The site on this target, an L,D-TPase catalytic domain-containing protein from Alphaproteobacteria, mixes greasy side chains with arginines and lysine, and much of it lies in loops. A binder must cover the nonpolar surface while accommodating nearby charges and backbone groups that would otherwise bond to water.

Target sequence: MLLTKLYVTRLPGGLPHEGRLIAGHAIFPCALGRSGVTHDKREGDGATPAGRFRLLYFYLRRACLLNTPWRLTRPQDAWCDDQHSFLYNHALKLPTRLNHEEMWRVDNLYDVVGVMDYNIRPVTRSRGSAIFFHLATSNLDPTAGCVALRHEDMRKLLPRLSHQVCVYVT

Starting design, an 84-residue minibinder: MLTLKERLKKQLKNLSKVVDENFEDESDPIYIKMKKILKEDSDDFSPEEFKKTMKKILKLLNQSGPDYSEEDDDFYDWDIDNLD

Computed backbone of the complex, before any changes:
Amino acid sequence: MLLTKLYVTRLPGGLPHEGRLIAGHAIFPCALGRSGVTHDKREGDGATPAGRFRLLYFYLRRACLLNTPWRLTRPQDAWCDDQHSFLYNHALKLPTRLNHEEMWRVDNLYDVVGVMDYNIRPVTRSRGSAIFFHLATSNLDPTAGCVALRHEDMRKLLPRLSHQVCVYVT
Amino acid sequence: MLTLKERLKKQLKNLSKVVDENFEDESDPIYIKMKKILKEDSDDFSPEEFKKTMKKILKLLNQSGPDYSEEDDDFYDWDIDNLD
């Protein structure tokens, strides 16, 4: 049965970035922002926003079949985090003069990137950008606000996702 | 509820959209090859023919990437029965 809901919480008694993701009967450790979970996120605060977020689509370094929308990552793919631009929290292409994240990374953490709809439609300046669902380091190092799973756990999860899946961060 | 064949046709259609979104140069030989494969009439395909066709397109998409290696071919082996 395909999953429509993923639940993300901080690990009780853990460090702020230590979380778990509940996917039906499976529970996966996950990395959160270094500052933990916040209900009042601001750009640069290092926190994962609390709330309900749709996974809109995935960037995949390697093509595979998903029920969610997806596209292949290209070396020119970027994501705008420039608070002074009307493109804030939107995809864009390199080259650019705008502040941005590159979606093509050498460390493979963005080999899978789900775009969560935090601060999308509408976008509010300063409230944070580029809040993704992506791959973690093997040590589950803190993110800057994204939710991250180990590669082996993401591989188990992706085929189970409905195109309607939402992530609930509490 | 969609039948298995209807779900497979939908996934092939979605894969065709991915191909179009990821190629700007319609003269690219890999793009042309994939479009030829995708033009085949799938009304008579068995589930295994759909699976083979989709895997062939996925392999070509991955081979067209700038850092492709043979080690990447087994990265995400998808269970076709878990579609939609």

Every structure and outcome here is computed, with no experimental confirmation. Each candidate is made from, and compared with, the best design so far, called the reference.

## Candidate 1: positions 22 and 78

The variant with asparagine 22 to histidine and tryptophan 78 to phenylalanine is predicted to bind more strongly than the starting design. In the binder's first helix, His22 keeps the packing on target Leu72 and adds Arg74. In its tail loop, Trp78 lay against target Leu65, whereas Phe78 meets Cys64, Leu66, Arg155, Leu158 and Pro159, taking over the Arg155 and Leu158 contacts from binder Tyr76. The smaller ring may fit this largely nonpolar patch better, but neither substitution is tested alone. Both enter the reference.

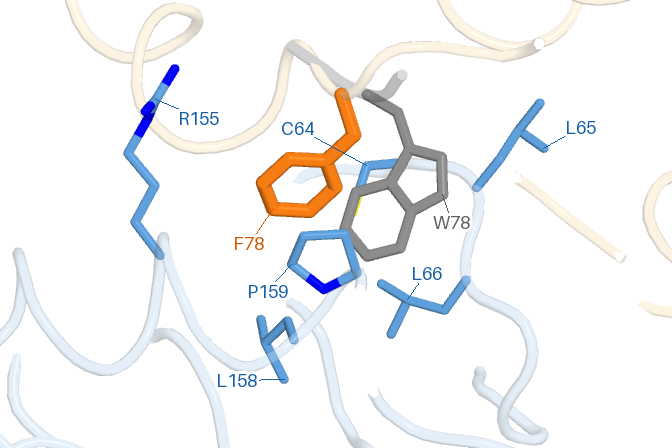
Tryptophan 78 (old side chain, gray) to phenylalanine (new, orange), with target Cys64, Leu65, Leu66, Arg155, Leu158 and Pro159 in blue. Throughout, dashed lines are the polar contacts of just the one model drawn; the discussion ignores those that don't recur across predictions.

## Candidate 2: position 24

The predicted effect of glutamate 24 to aspartate on binding is neutral. Either acid in this binder loop forms salt bridges with target Arg74 and Lys93, so the shorter one apparently reaches far enough. Glu24 stays.

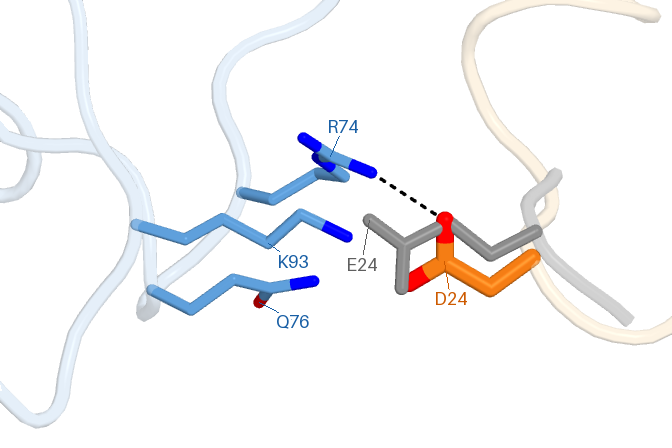
Glutamate 24 to aspartate, with target Arg74, Gln76 and Lys93.

## Candidate 3: position 72

Modelled engagement of the target persists essentially unchanged with aspartate 72 to serine. The binder's fourth helix loses a salt bridge to target Arg62, and serine finds no steady partner. That ion pair seems dispensable, perhaps because water competes for it. The reference keeps Asp72.

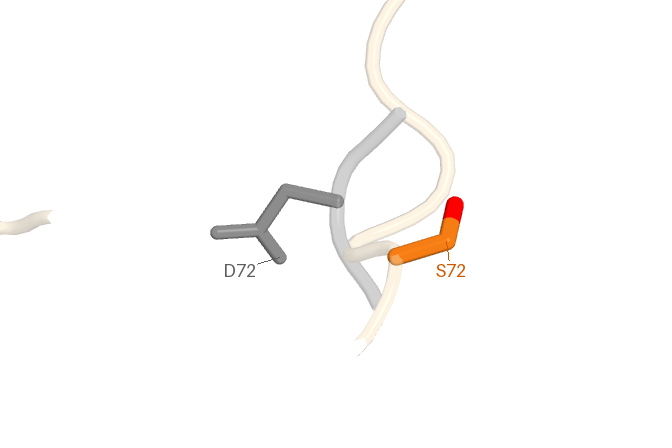
Aspartate 72 to serine, with the old binder laid onto the new pose and no target residue near enough to draw.

## Candidate 4: positions 15 and 75

Introduced together, leucine 15 to alanine and phenylalanine 75 to histidine produce a large predicted loss in binding. In the reference, Leu15 of the first helix rests on target Leu65 and Trp70, and Phe75 of the fourth on Val112, His151, Arg155 and Leu158. The variant cannot be placed reliably on the target. Both substitutions reduce nonpolar surface, and either could be responsible. Neither is kept.

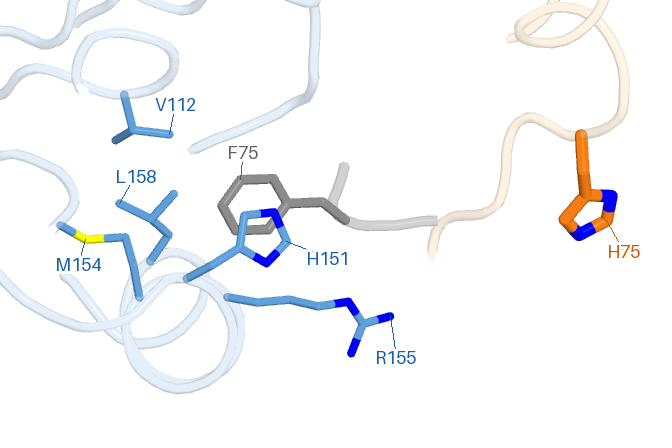
Phenylalanine 75 to histidine, laid onto the earlier pose, with target Val112, His151, Met154, Arg155 and Leu158.

## Candidate 5: positions 24 and 62

For the binder carrying glutamate 24 to aspartate and asparagine 62 to alanine, predicted association is disfavored relative to the reference. Asn62, in the binder's third helix, packs on target Arg62 and Ala63 and hydrogen-bonds to the Ala63 backbone; alanine does neither. Asp24 now pairs only with target Arg74, but it was neutral alone, so losing the asparagine is the likelier cause. The reference stands.

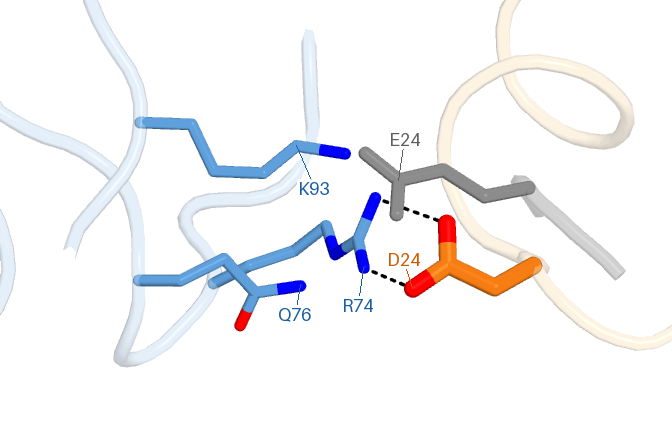
Glutamate 24 to aspartate, with target Arg74, Gln76 and Lys93.

## Candidate 6: position 15

The leucine 15 to methionine variant is computed to bind about as well as the reference. Methionine keeps the contact with target Trp70 but gives up Leu65, which binder Gln11, Phe50 and Phe78 now touch. Other residues seem able to compensate when this side chain remains large and nonpolar. Leu15 stays.

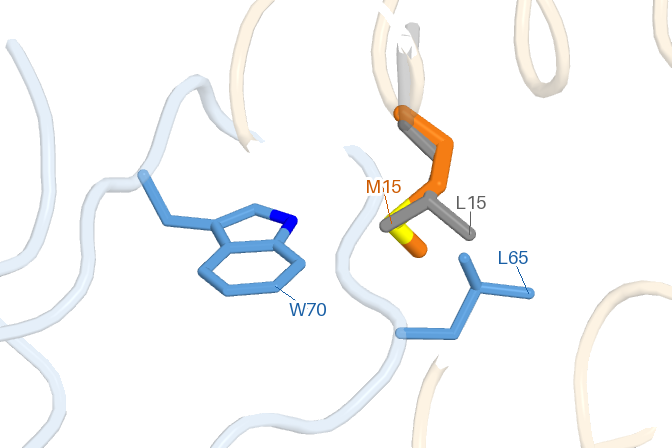
Leucine 15 to methionine, with target Leu65 and Trp70.

## Candidate 7: position 58

The effect of leucine 58 to glutamine on predicted binding is strongly negative. From the binder's third helix, Leu58 covers target Ala63, Cys64, Leu65 and Trp70; with glutamine, no dependable arrangement of the complex emerges. Burying an amide against this nonpolar patch probably costs hydrogen bonds to water that the target cannot replace. Leu58 is retained.

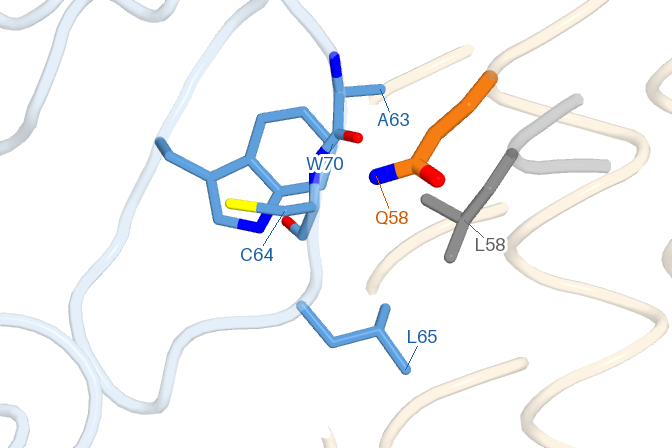
Leucine 58 to glutamine, laid onto the earlier pose, with target Ala63, Cys64, Leu65 and Trp70.

## Candidate 8: positions 62 and 75

With asparagine 62 to aspartate and phenylalanine 75 to lysine, predicted engagement wanes sharply. Binder Asp62 preserves the hydrogen bond to the target's Ala63 backbone, though it no longer packs on that residue. Lys75 abandons the ring's contacts with target Val112, His151, Arg155 and Leu158, and only grazes Arg62 and Ala63. A positive charge plausibly suits this arginine-lined patch poorly, but the two effects cannot be separated. Both are dropped.

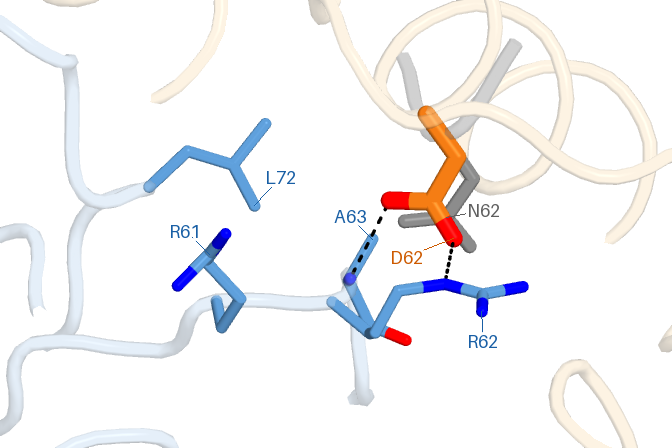
Asparagine 62 to aspartate, with target Arg61, Arg62, Ala63 and Leu72.

## Candidate 9: position 65

Introduced into the reference, glycine 65 to glutamine produces a predicted gain in binding. Glycine, in the loop after the binder's third helix, made no lasting contact. Glutamine hydrogen-bonds to the backbone of target Arg61 and Thr73 and packs on Leu72 and Trp104, while binder Pro66 gains contact with target Pro75. A neutral amide bridging two stretches of backbone seems to outweigh the packing that binder Phe75 loses on target Val112 and Arg155. Gln65 joins the reference.

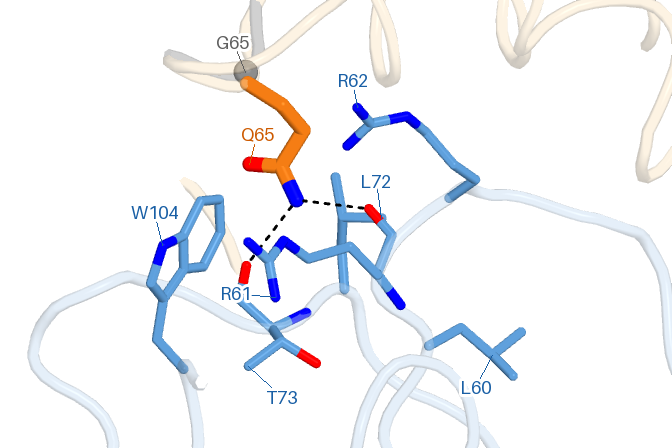
Glycine 65 to glutamine, with target Arg61, Arg62, Leu72, Thr73 and Trp104.

## Candidate 10: position 69

With serine 69 to lysine, modelled association is on par with the reference. Either residue in this binder loop only brushes target Arg62, so the added charge probably remains in water. Ser69 stays.

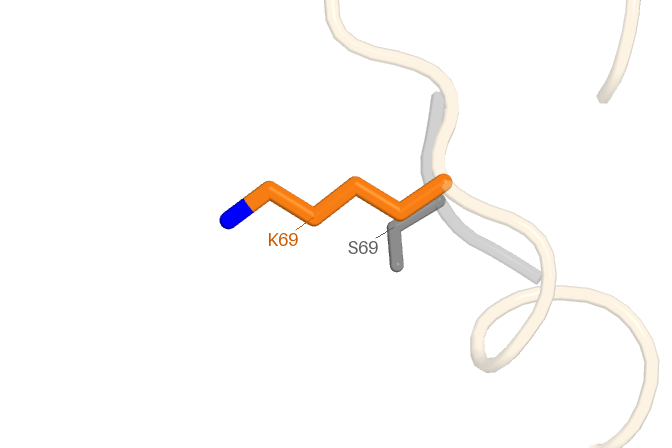
Serine 69 to lysine, with no target residue near enough to draw.

## Candidate 11: position 65

The glutamine 65 to arginine variant is predicted to be a weaker binder than the reference. Arginine packs on target Arg62 and Leu72 but forfeits both backbone hydrogen bonds and brings positive charge close to Arg61 and Arg62. Binder Asp67 also loses its salt bridge and backbone hydrogen bond to target Arg62. Repulsion and lost bonds probably both contribute, and Gln65 remains.

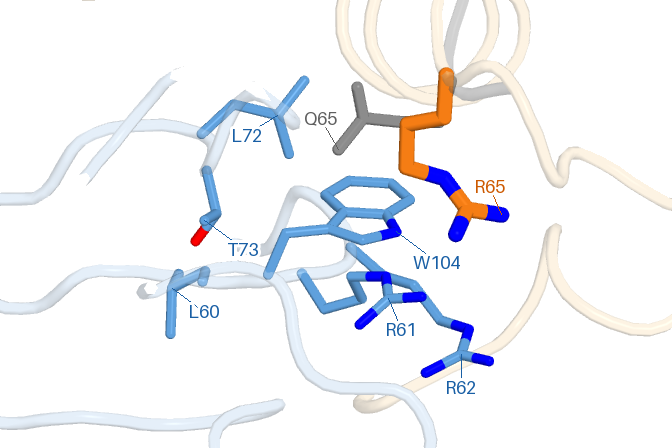
Glutamine 65 to arginine, with target Arg61, Arg62, Leu72, Thr73 and Trp104.

## Candidate 12: position 76

Tyrosine 76 to phenylalanine has a neutral effect on computed binding. In the binder's tail loop, either ring packs on target Cys64 and Val112, and phenylalanine adds His151 and Arg155 without evident benefit. The hydroxyl appears unnecessary, but Tyr76 stays.

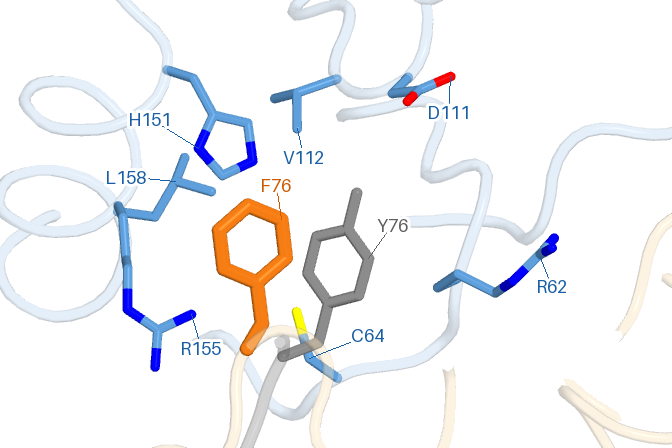
Tyrosine 76 to phenylalanine, with target Cys64, Val112, His151 and Arg155.

## Candidate 13: positions 61 and 66

Predicted engagement falls steeply with leucine 61 to isoleucine and proline 66 to leucine. In the binder's third helix, Ile61 preserves the packing on target Ala63 and Leu72. In the following loop, Leu66 loses the proline's hold on target Pro75 and Trp104, and neighboring Gln65 slips off target Leu72. Proline's rigid ring may both pack and shape this loop, though a cost from isoleucine cannot be excluded. Neither is kept.

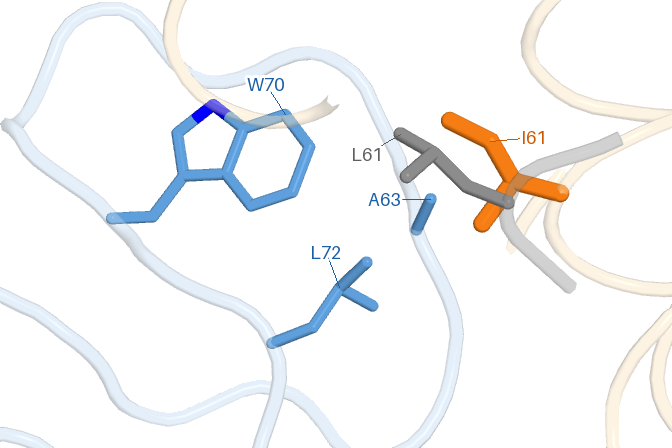
Leucine 61 to isoleucine, with target Ala63, Trp70 and Leu72.

## Candidate 14: position 1

Methionine 1 to glutamine produces no net change in predicted binding. Neither residue at the binder's amino terminus makes steady contact with the target, and the reference is unchanged.

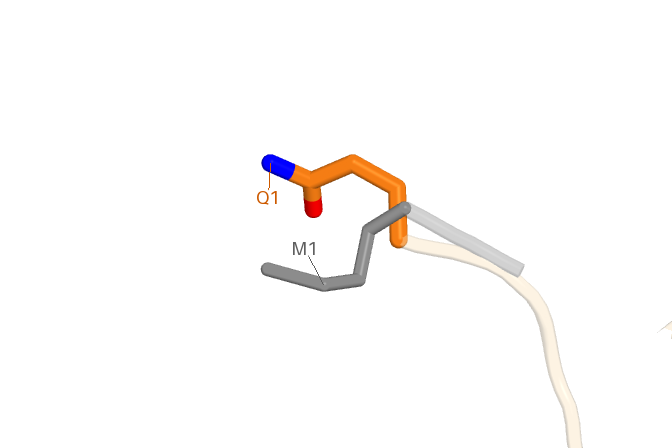
Methionine 1 to glutamine, with no target residue near enough to draw.

## Candidate 15: positions 26 and 76

For the binder carrying glutamate 26 to lysine and tyrosine 76 to phenylalanine, computed association is level with the reference. Loop position 26 stays clear of the target with either charge. Phe76 keeps target Cys64 and Val112 and adds Arg155 and Leu158, again without advantage. Neither is carried forward.

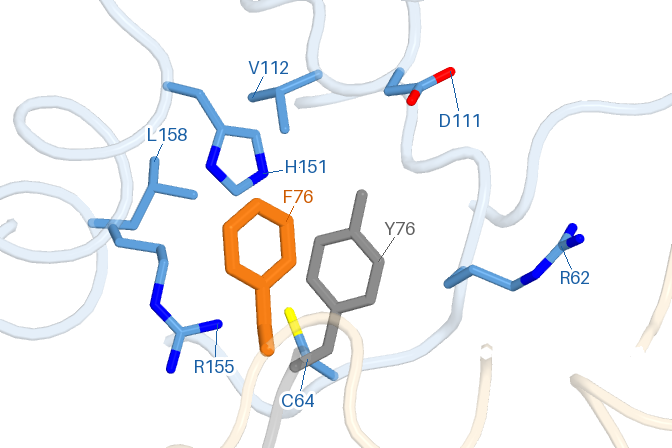
Tyrosine 76 to phenylalanine, with target Cys64, Val112, Arg155 and Leu158.

## Candidate 16: position 82

The asparagine 82 to isoleucine variant is predicted to be an equivalent binder. This tail residue trades a glancing contact with target Asn67 for packing on Pro159, while binder Phe75 loses its backbone hydrogen bond to target Arg155. The changes may offset each other, and Asn82 stays.

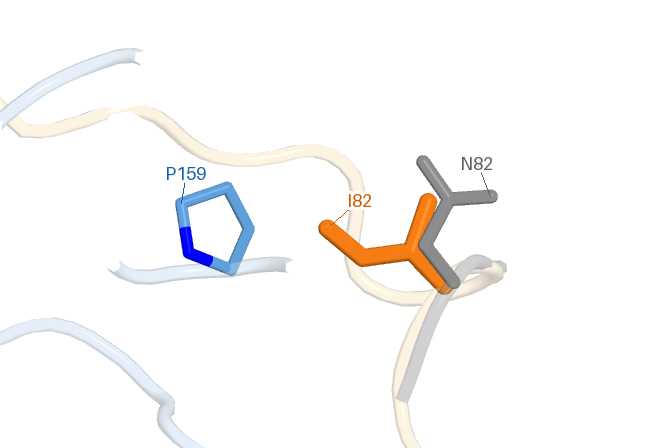
Asparagine 82 to isoleucine, with target Pro159.

## Candidate 17: positions 47 and 76

The joint effect of proline 47 to aspartate and tyrosine 76 to phenylalanine on modelled binding is neutral. Position 47, in the binder's third helix, has no steady target partner before or after. Phe76 again covers target Cys64, Val112, Arg155 and Leu158, consistent with either ring serving here. The reference stands.

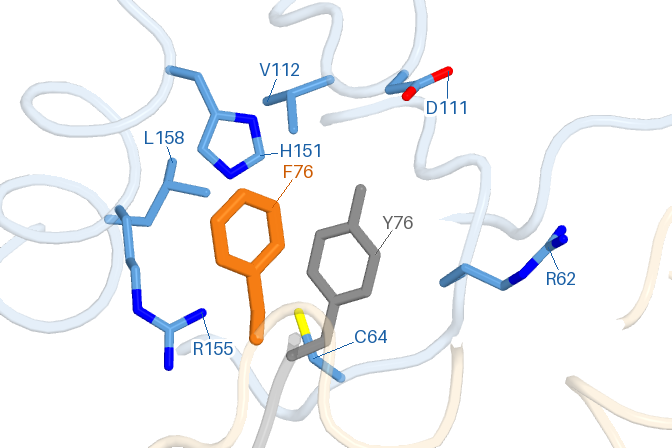
Tyrosine 76 to phenylalanine, with target Cys64, Val112, Arg155 and Leu158.

## Candidate 18: position 21

Predicted engagement holds steady with glutamate 21 to aspartate. In the binder's first helix, Glu21 only skims target Arg71 and Arg74, whereas aspartate forms a salt bridge with Arg71. An ion pair at the rim may barely repay the water it displaces. Glu21 is retained.

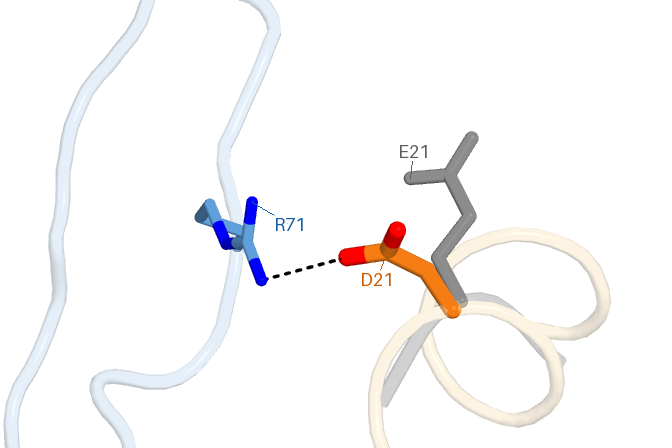
Glutamate 21 to aspartate, with target Arg71.

## What the target wants

The best design is candidate 9, carrying asparagine 22 to histidine, glycine 65 to glutamine and tryptophan 78 to phenylalanine. Its complex is modelled with confidence, and its predicted binding is far better than that of the start.

Final design: MLTLKERLKKQLKNLSKVVDEHFEDESDPIYIKMKKILKEDSDDFSPEEFKKTMKKILKLLNQSQPDYSEEDDDFYDFDIDNLD

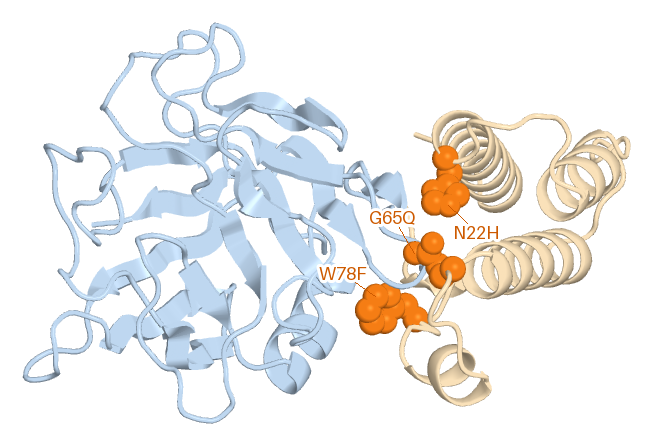
The whole final complex, with the target pale blue, the binder pale orange and side chains that differ from the start as orange spheres.

The predictions favor nonpolar cover for target Leu65 and Trp70, supplied by leucine at binder position 58 and leucine or methionine at 15. They favor neutral amides at binder positions 62 and 65, which bond to the target's loop backbone, and either tyrosine or phenylalanine at 76. On evidence from paired substitutions only, they also favor binder His22 against target Leu72 and Arg74, Pro66 against Pro75 and Trp104, Phe75 near Arg155, and Phe78 against Cys64, Leu66, Leu158 and Pro159.

They disfavor a polar amide at binder position 58, positive charge at 65 and, less certainly, polar or charged residues at 75 and alanine at 15 or 62. Either acid serves at 24, while adding a salt bridge at 21 or removing one at 72 makes little predicted difference. This target appears to reward nonpolar fit and backbone hydrogen bonds more than extra charge pairs.